Student: The target is a YhcH/YjgK/YiaL family protein from Paenibacillus, and the binder is a 67-residue minibinder.

Target: MIIGSVDHWDIQRQWMHPVISRAIDYLVRQETGTLEEGVHPIWGEEMYARLMQLKTKQKEEQPAEKHEQYLDIHYVLHGEEIIGWKRDDGMSIPVQPYDAENDCALYGELQDEMMVTLRPGMYMVLFPDDIHRPCLTASTASDLRKIVIKAKVSLLSYFIRTD

Starting binder: MKRKLTNKEVRALEDEAFDLLDEAKKQGKASEGFALLRELAEEAPKKGYDEALEELVERFKELLAAQ

A model of the two together, with the target as the first chain:
Amino acid sequence: MIIGSVDHWDIQRQWMHPVISRAIDYLVRQETGTLEEGVHPIWGEEMYARLMQLKTKQKEEQPAEKHEQYLDIHYVLHGEEIIGWKRDDGMSIPVQPYDAENDCALYGELQDEMMVTLRPGMYMVLFPDDIHRPCLTASTASDLRKIVIKAKVSLLSYFIRTD
Amino acid sequence: MKRKLTNKEVRALEDEAFDLLDEAKKQGKASEGFALLRELAEEAPKKGYDEALEELVERFKELLAAQ
Repeated sequence: MIIGSVDHWDIQRQWMHPVISRAIDYLVRQETGTLEEGVHPIWGEEMYARLMQLKTKQKEEQPAEKHEQYLDIHYVLHGEEIIGWKRDDGMSIPVQPYDAENDCALYGELQDEMMVTLRPGMYMVLFPDDIHRPCLTASTASDLRKIVIKAKVSLLSYFIRTD
Repeated sequence: MKRKLTNKEVRALEDEAFDLLDEAKKQGKASEGFALLRELAEEAPKKGYDEALEELVERFKELLAAQ
């Protein structure tokens, strides 16, 4: 996973994979913060943004998940989100097996899960090996406005600079 | 033989390729645009990423100039 902030994005973007940097370029646009709730295509099904208005949940109320075909970029617009994280090392057993139609496997309890706090302007990039539990609260349920970008992992393979 | 591009020059070409892909989609040429991206992955092992990327950008411009 990658954790960062759009503060100083013009400097940070040079260190990112070009597909990821293009996705975060979309997030930092002024008009992106004013999107309506729902799905907004960037490059059709290859890359799209979902704007979400949510209430944060207790850990026990929220399953963890992983994907195989898409990476996620979670970006907080308003409020605070805690995301649980664990590397998929093959030892975690999903409570719902991977479903290719929905590109998702679900998990219950995870050993050694790490909690990451995201505040407005922060982003978290999650690859297929990143099991993540989004939309968590630090205390009581609270309002969260966020964007999740989905990008097909295959796009990254087109831009691998060798030598 | 071309010199190896700097990281900044490569990033500028990558940014340009994405801008041209966006324009191709606006013109209804999304399928052709993505085909060009897949060709980058095929050509880069043969001729080097930097040269393949430069050619990709030129091919996007040709695609967009076609009426």

What is the site like?

Tutor: The target offers nonpolar surface at Pro18, Val19, Trp43, Tyr158 and Phe159, along with positive charges at Arg13, Arg22 and Arg161. The binder meets it mainly through its first two helices, while its third reaches the target's C-terminal tail. All structures and outcomes here are predictions, with no measured affinities behind them.

Student: Suppose the binder carries Phe18→Arg + Leu21→Glu + Arg38→Met. Does it become a poorer binder?

Tutor: Yes, a far poorer one is predicted, with no reliable placement on the target. Binder Phe18 originally nestles among target Pro18, Val19, Arg22, Trp43 and Phe159, while Leu21 touches target Trp43 and Arg38 touches target Tyr158. Putting two charges against largely nonpolar surface is a plausible cause. The starting sequence remains the working design.

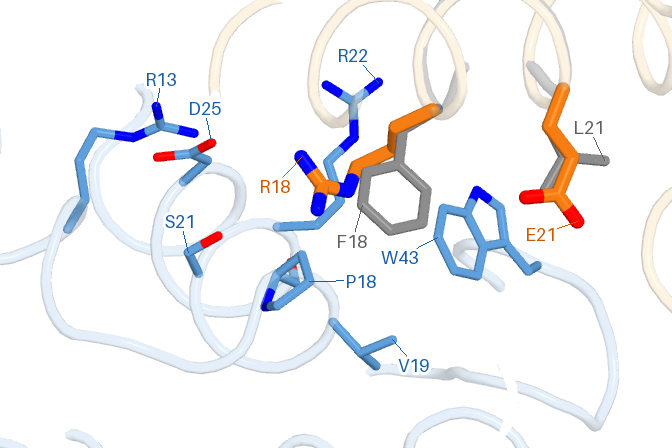
Binder Phe18→Arg + Leu21→Glu is overlaid on the earlier pose, with old side chains gray, new ones orange, and target residues, including Pro18, Arg22 and Trp43, blue. The close-ups each come from a single predicted structure, whose polar contacts are dashed; the text follows the consensus of the predictions, so the two can differ.

Student: Should I expect Leu21→Met + Leu37→Ile + Arg38→Lys to boost binding?

Tutor: Yes, a boost is predicted. The partners stay the same: target Trp43 for binder position 21, target Tyr158 and Phe159 for 37, and target Tyr158 for 38. These conservative substitutions may fit the rings better, though none can be credited alone. All three enter the working design.

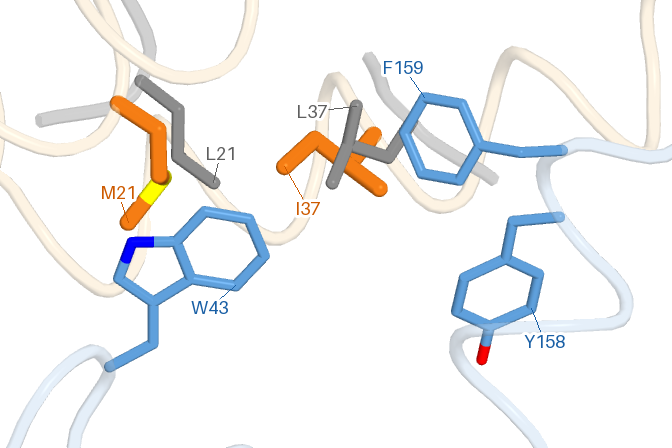
Binder Leu37→Ile + Leu21→Met appears with target Trp43, Tyr158 and Phe159.

Student: True or false: Lys38→Ala would boost affinity.

Tutor: False; computed affinity goes down. Alanine still touches target Tyr158, and binder Leu40 now reaches that ring too. Lysine's long carbon chain may cover it better than a methyl group does, and Lys38 stays.

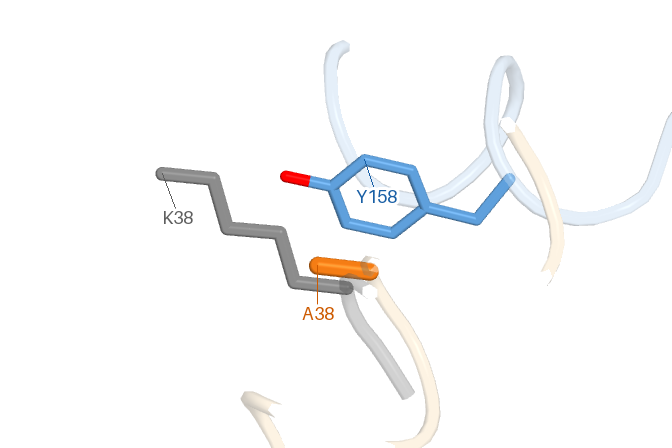
Binder Lys38→Ala is shown beside target Tyr158.

Student: Does Phe18→His + Asp19→Glu + Ile37→Tyr reduce affinity?

Tutor: Yes, predicted affinity falls sharply, and the new contacts are too uncertain to read. Histidine is smaller and more polar than Phe18, glutamate lengthens the side chain paired with target Arg22, and tyrosine adds bulk against target Tyr158 and Phe159. Any of these could disturb the fit.

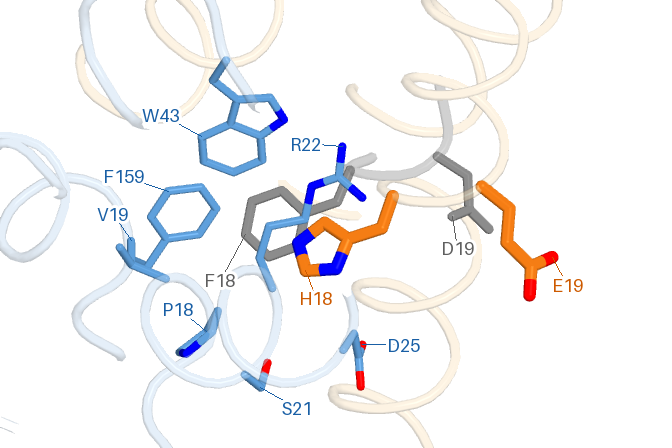
Binder Phe18→His + Asp19→Glu appears with target Pro18, Val19, Arg22, Trp43 and Phe159.

Student: Suppose Arg11→Gln + Phe34→Gln + Lys38→Leu is present. Is this a poorer binder?

Tutor: Yes, much poorer in the prediction, which finds no convincing bound arrangement. In the working design, Arg11 hydrogen-bonds to target Ser21 and the backbone of target Arg13 and Met16, Phe34 rests against target Glu46, and Lys38 against target Tyr158. A shorter glutamine may fail to span Arg11's network, but the other substitutions could also contribute.

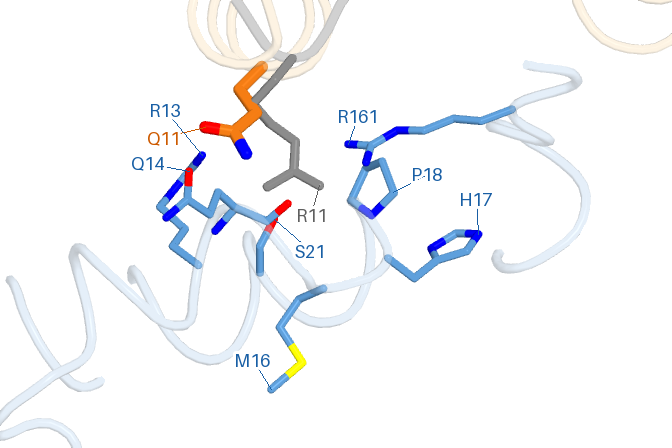
Binder Arg11→Gln is shown with target residues including Arg13, Met16 and Ser21.

Student: Should I expect a boost from Leu5→Phe + Val10→Ile + Leu40→Lys?

Tutor: No, expect a decline. Binder Ile10 still lies against target Arg161, but position 5 loses its backbone hydrogen bond to that residue. Binder Lys40 also gives up leucine's contact with target Phe159, perhaps because a charge is unwelcome there. Binder Leu56 gains contact with that ring, while binder Arg3 comes near target Arg161, a possible repulsion.

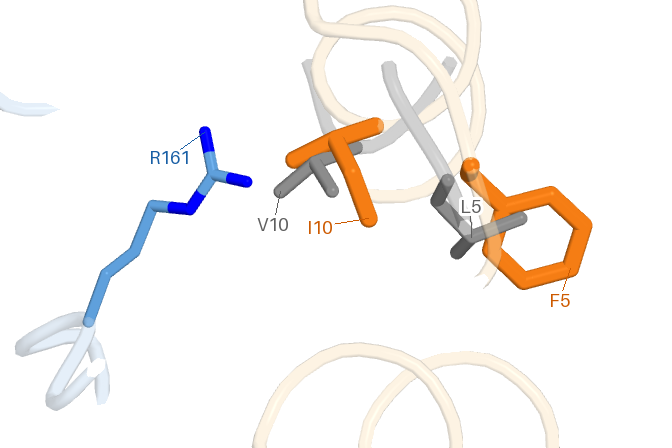
Binder Val10→Ile + Leu5→Phe appears with target Arg161.

Student: True or false: Phe18→Tyr alone would raise affinity.

Tutor: False; modelled affinity drops steeply, and no dependable complex emerges. The only addition is a hydroxyl. Since binder Phe18 sits among mostly nonpolar target side chains, I infer that the hydroxyl lacks either room or a hydrogen-bond partner.

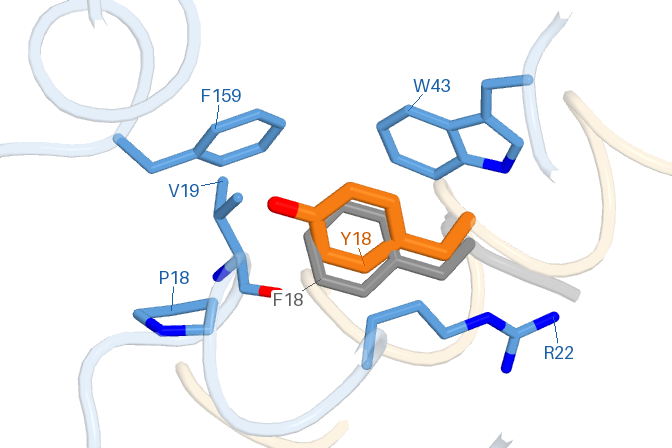
Binder Phe18→Tyr is shown among target Pro18, Val19, Arg22, Trp43 and Phe159.

Student: Does Leu40→Met + Tyr49→Phe + Asp50→Glu reduce affinity?

Tutor: Yes, a large decrease is predicted. Yet Met40 still meets target Phe159, Phe49 still covers target Phe159, Ile160 and Arg161, and Glu50 keeps the salt bridge to target Arg161. The backbone hydrogen bond from binder position 49 moves from target Asp163 to Thr162, and those from binder positions 5 and 50 disappear. The target's tail may sit less well, though the contacts explain so large a drop only partly.

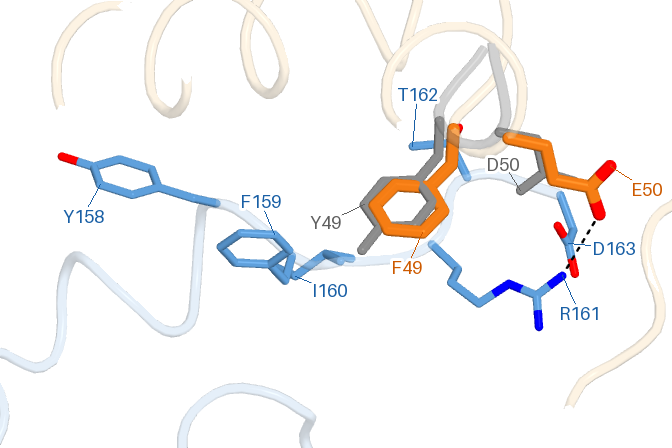
Binder Tyr49→Phe + Asp50→Glu appears with target Tyr158 through Asp163.

Student: Suppose only Tyr49→Phe is present. Is binding poorer?

Tutor: Yes, it is predicted to be poorer, though less severely. This third-helix residue keeps all its contacts with the target's tail, and binder Leu56 gains one with target Phe159. The hydroxyl appears useful, but the contacts do not reveal why.

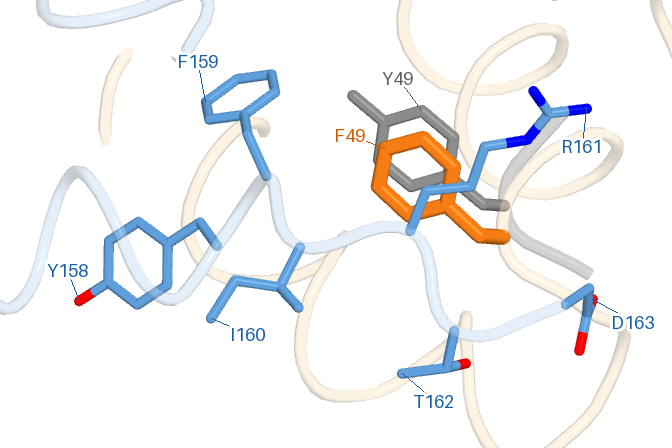
Binder Tyr49→Phe is shown along target Tyr158 through Asp163.

Student: Should I expect Ala30→Leu to boost binding?

Tutor: Yes, the prediction is for a boost. Ala30, in the binder's second helix, makes no lasting contact, whereas leucine reaches target Trp43. The larger nonpolar side chain probably buries more of the indole ring, which binder Phe18 and Met21 already touch. Leu30 joins the working design.

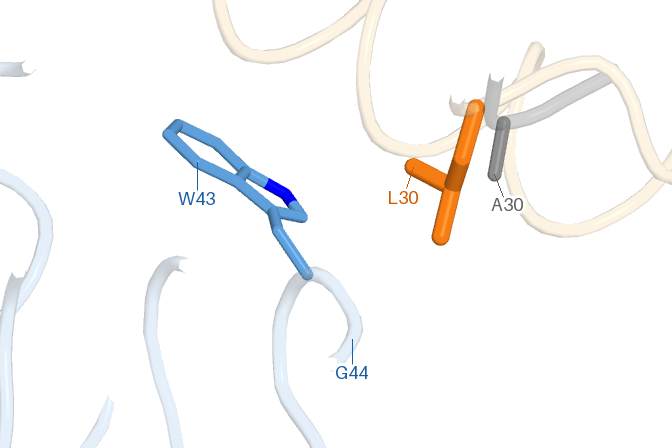
Binder Ala30→Leu appears beside target Trp43 and Gly44.

Student: True or false: Asn7→Asp + Leu40→Phe + Pro45→Lys would boost affinity.

Tutor: True, computed affinity goes up. Binder Asp7 turns a hydrogen bond with target Arg161 into a salt bridge, and Phe40 offers target Phe159 an aromatic partner. Binder position 45 has no steady contact before or after, though removing proline may stabilize its helix. Binder Phe34 loses contact with target Leu155. The contributions cannot be separated, and the working design takes all three substitutions.

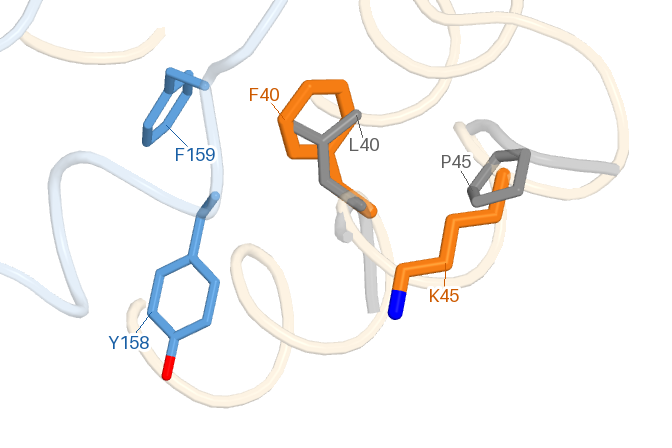
Binder Leu40→Phe + Pro45→Lys is shown with target Tyr158 and Phe159.

Student: Does Leu30→Met + Tyr49→Lys + Leu56→Ala lower affinity?

Tutor: Yes, predicted affinity is far lower, with no trustworthy pose. Lysine removes the ring lying against target Phe159, Ile160 and Arg161 and puts a positive charge near that arginine, a likely penalty. Changing the leucine on target Trp43 could matter too, as could shrinking binder Leu56, which only grazes target Phe159 but may support the binder's fold.

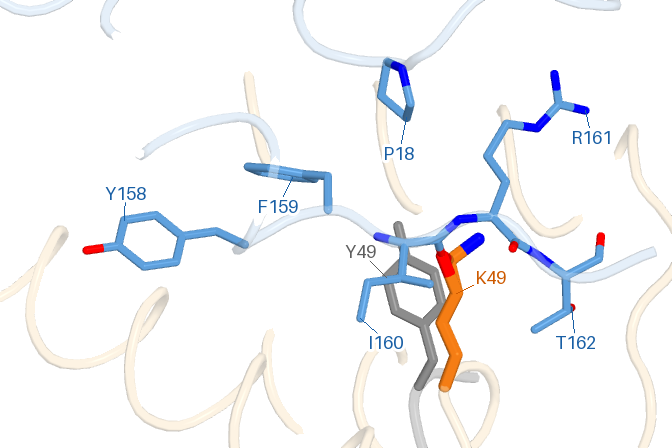
Binder Tyr49→Lys appears with target residues including Phe159, Ile160 and Arg161.

Student: Suppose the design has Arg11→Glu + Phe18→Ile + Lys25→Arg. Does it bind more poorly?

Tutor: Yes, weaker binding is expected. Binder Glu11 loses arginine's hydrogen bonds and merely brushes target Gln14, while Ile18 no longer reaches target Pro18 or Val19. Binder Arg25 keeps the hydrogen bond to the backbone of target Ile42, loses the one to Pro41, and touches Trp43. It also approaches the like-charged target Arg22, whose salt bridge with binder Asp19 disappears. Several losses may add up.

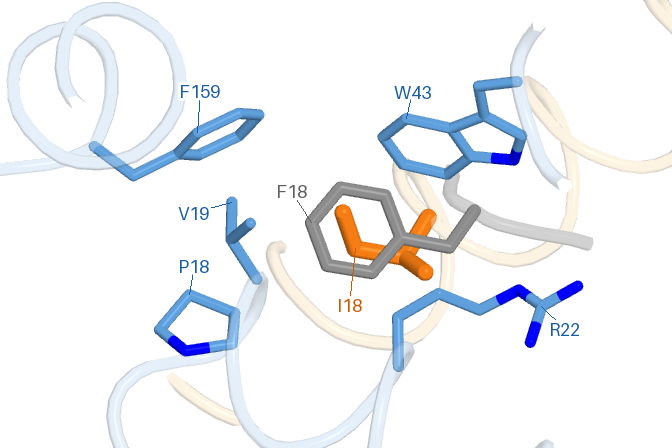
Binder Phe18→Ile is shown with target Pro18, Val19, Arg22, Trp43 and Phe159.

Student: Should I expect Asp22→Glu to strengthen binding?

Tutor: No, expect about the same binding. Glutamate keeps the hydrogen bond to target Trp43 but loses the salt bridge to target Arg22, and binder Lys25 loses some contact with target Pro41 and Ile42. Those interactions may contribute little on balance. The working design keeps Asp22.

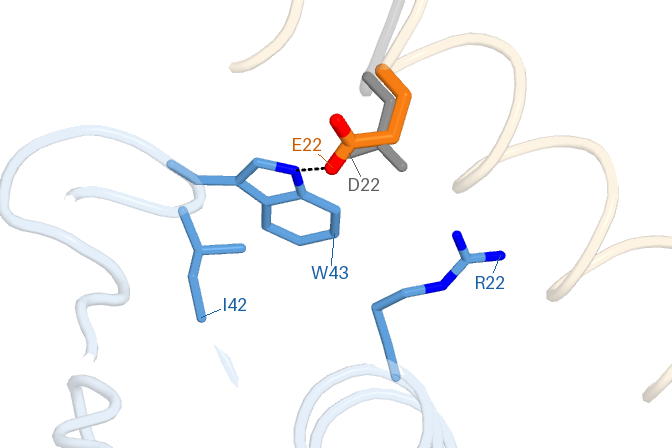
Binder Asp22→Glu appears with target Arg22, Ile42 and Trp43.

Student: True or false: Phe18→Val + Ser31→Glu + Asp50→Glu would increase affinity.

Tutor: False; predicted affinity declines. Valine touches target Arg22 and Trp43 but misses Pro18, Val19 and Phe159, probably leaving the pocket underfilled. Binder position 31 makes no stable contact either way. Glu50 keeps its salt bridge to target Arg161, but binder Leu5, Asp7 and Val10 all lose hold of that arginine.

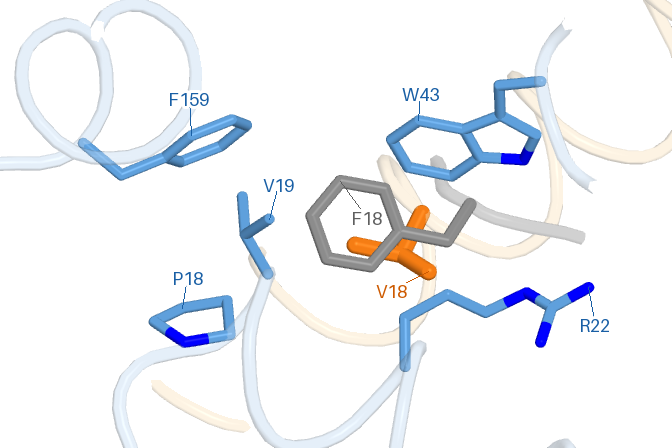
Binder Phe18→Val is shown among target Pro18, Val19, Arg22, Trp43 and Phe159.

Student: Does Phe18→Trp + Lys38→Glu + Phe40→Tyr reduce affinity?

Tutor: Yes, modelled affinity decreases greatly, although most contacts survive. Binder Trp18 loses target Pro18, Glu38 still touches target Tyr158, and Tyr40 keeps target Phe159 while adding a hydrogen bond to the backbone of target Tyr158. Tryptophan may be too bulky for the pocket, but the contacts alone do not account for the size of the drop.

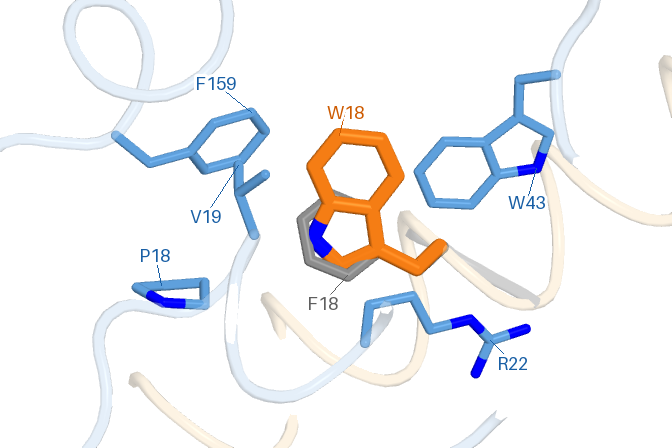
Binder Phe18→Trp appears with target Pro18, Val19, Arg22, Trp43 and Phe159.

Student: Which design comes out best overall?

Tutor: The one carrying Asn7→Asp + Leu21→Met + Ala30→Leu + Leu37→Ile + Arg38→Lys + Leu40→Phe + Pro45→Lys. It is predicted to be far better than the start, with a confidently modelled interface.

Final binder: MKRKLTDKEVRALEDEAFDLMDEAKKQGKLSEGFALIKEFAEEAKKKGYDEALEELVERFKELLAAQ

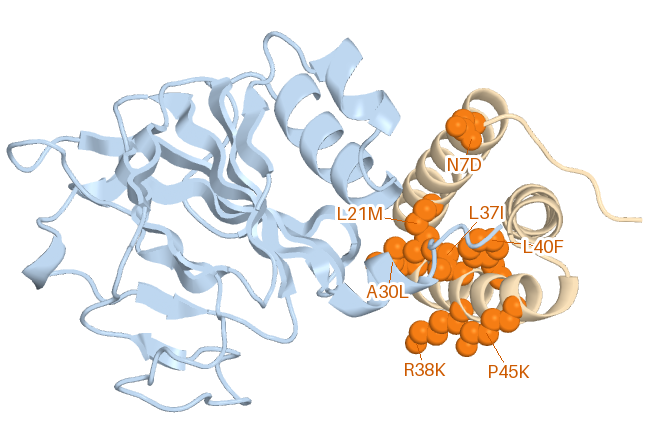
The whole final complex shows the target in pale blue and the binder in pale orange, with side chains that differ from the start as orange spheres.

Student: What does this target want from a binder?

Tutor: The predictions favor a closely fitted nonpolar center. Binder position 18 suits phenylalanine: every design replacing it fares worse, though only tyrosine is tested alone. Target Trp43 is best covered with binder Met21 and Leu30, the latter being the one gain traceable to a single substitution. Against target Tyr158 and Phe159, the favored binder set is Ile37, Lys38, Phe40 and Tyr49, hydroxyl included.

Around that center, the favored design pairs acids with the target's arginines: binder Asp7 and Asp50 with Arg161, binder Asp15 with Arg13, and binder Asp19 and Asp22 with Arg22, although glutamate serves about as well at binder position 22. Binder Arg11 and Lys25 supply long side chains that hydrogen-bond to the target's backbone.

The predictions argue against adding a hydroxyl at binder position 18, removing it at 49, or trimming 38 to alanine. Less directly, because the substitutions come in groups, they also argue against replacing Arg11, resizing Phe18, or putting charges at binder positions 18, 21, 40 and 49.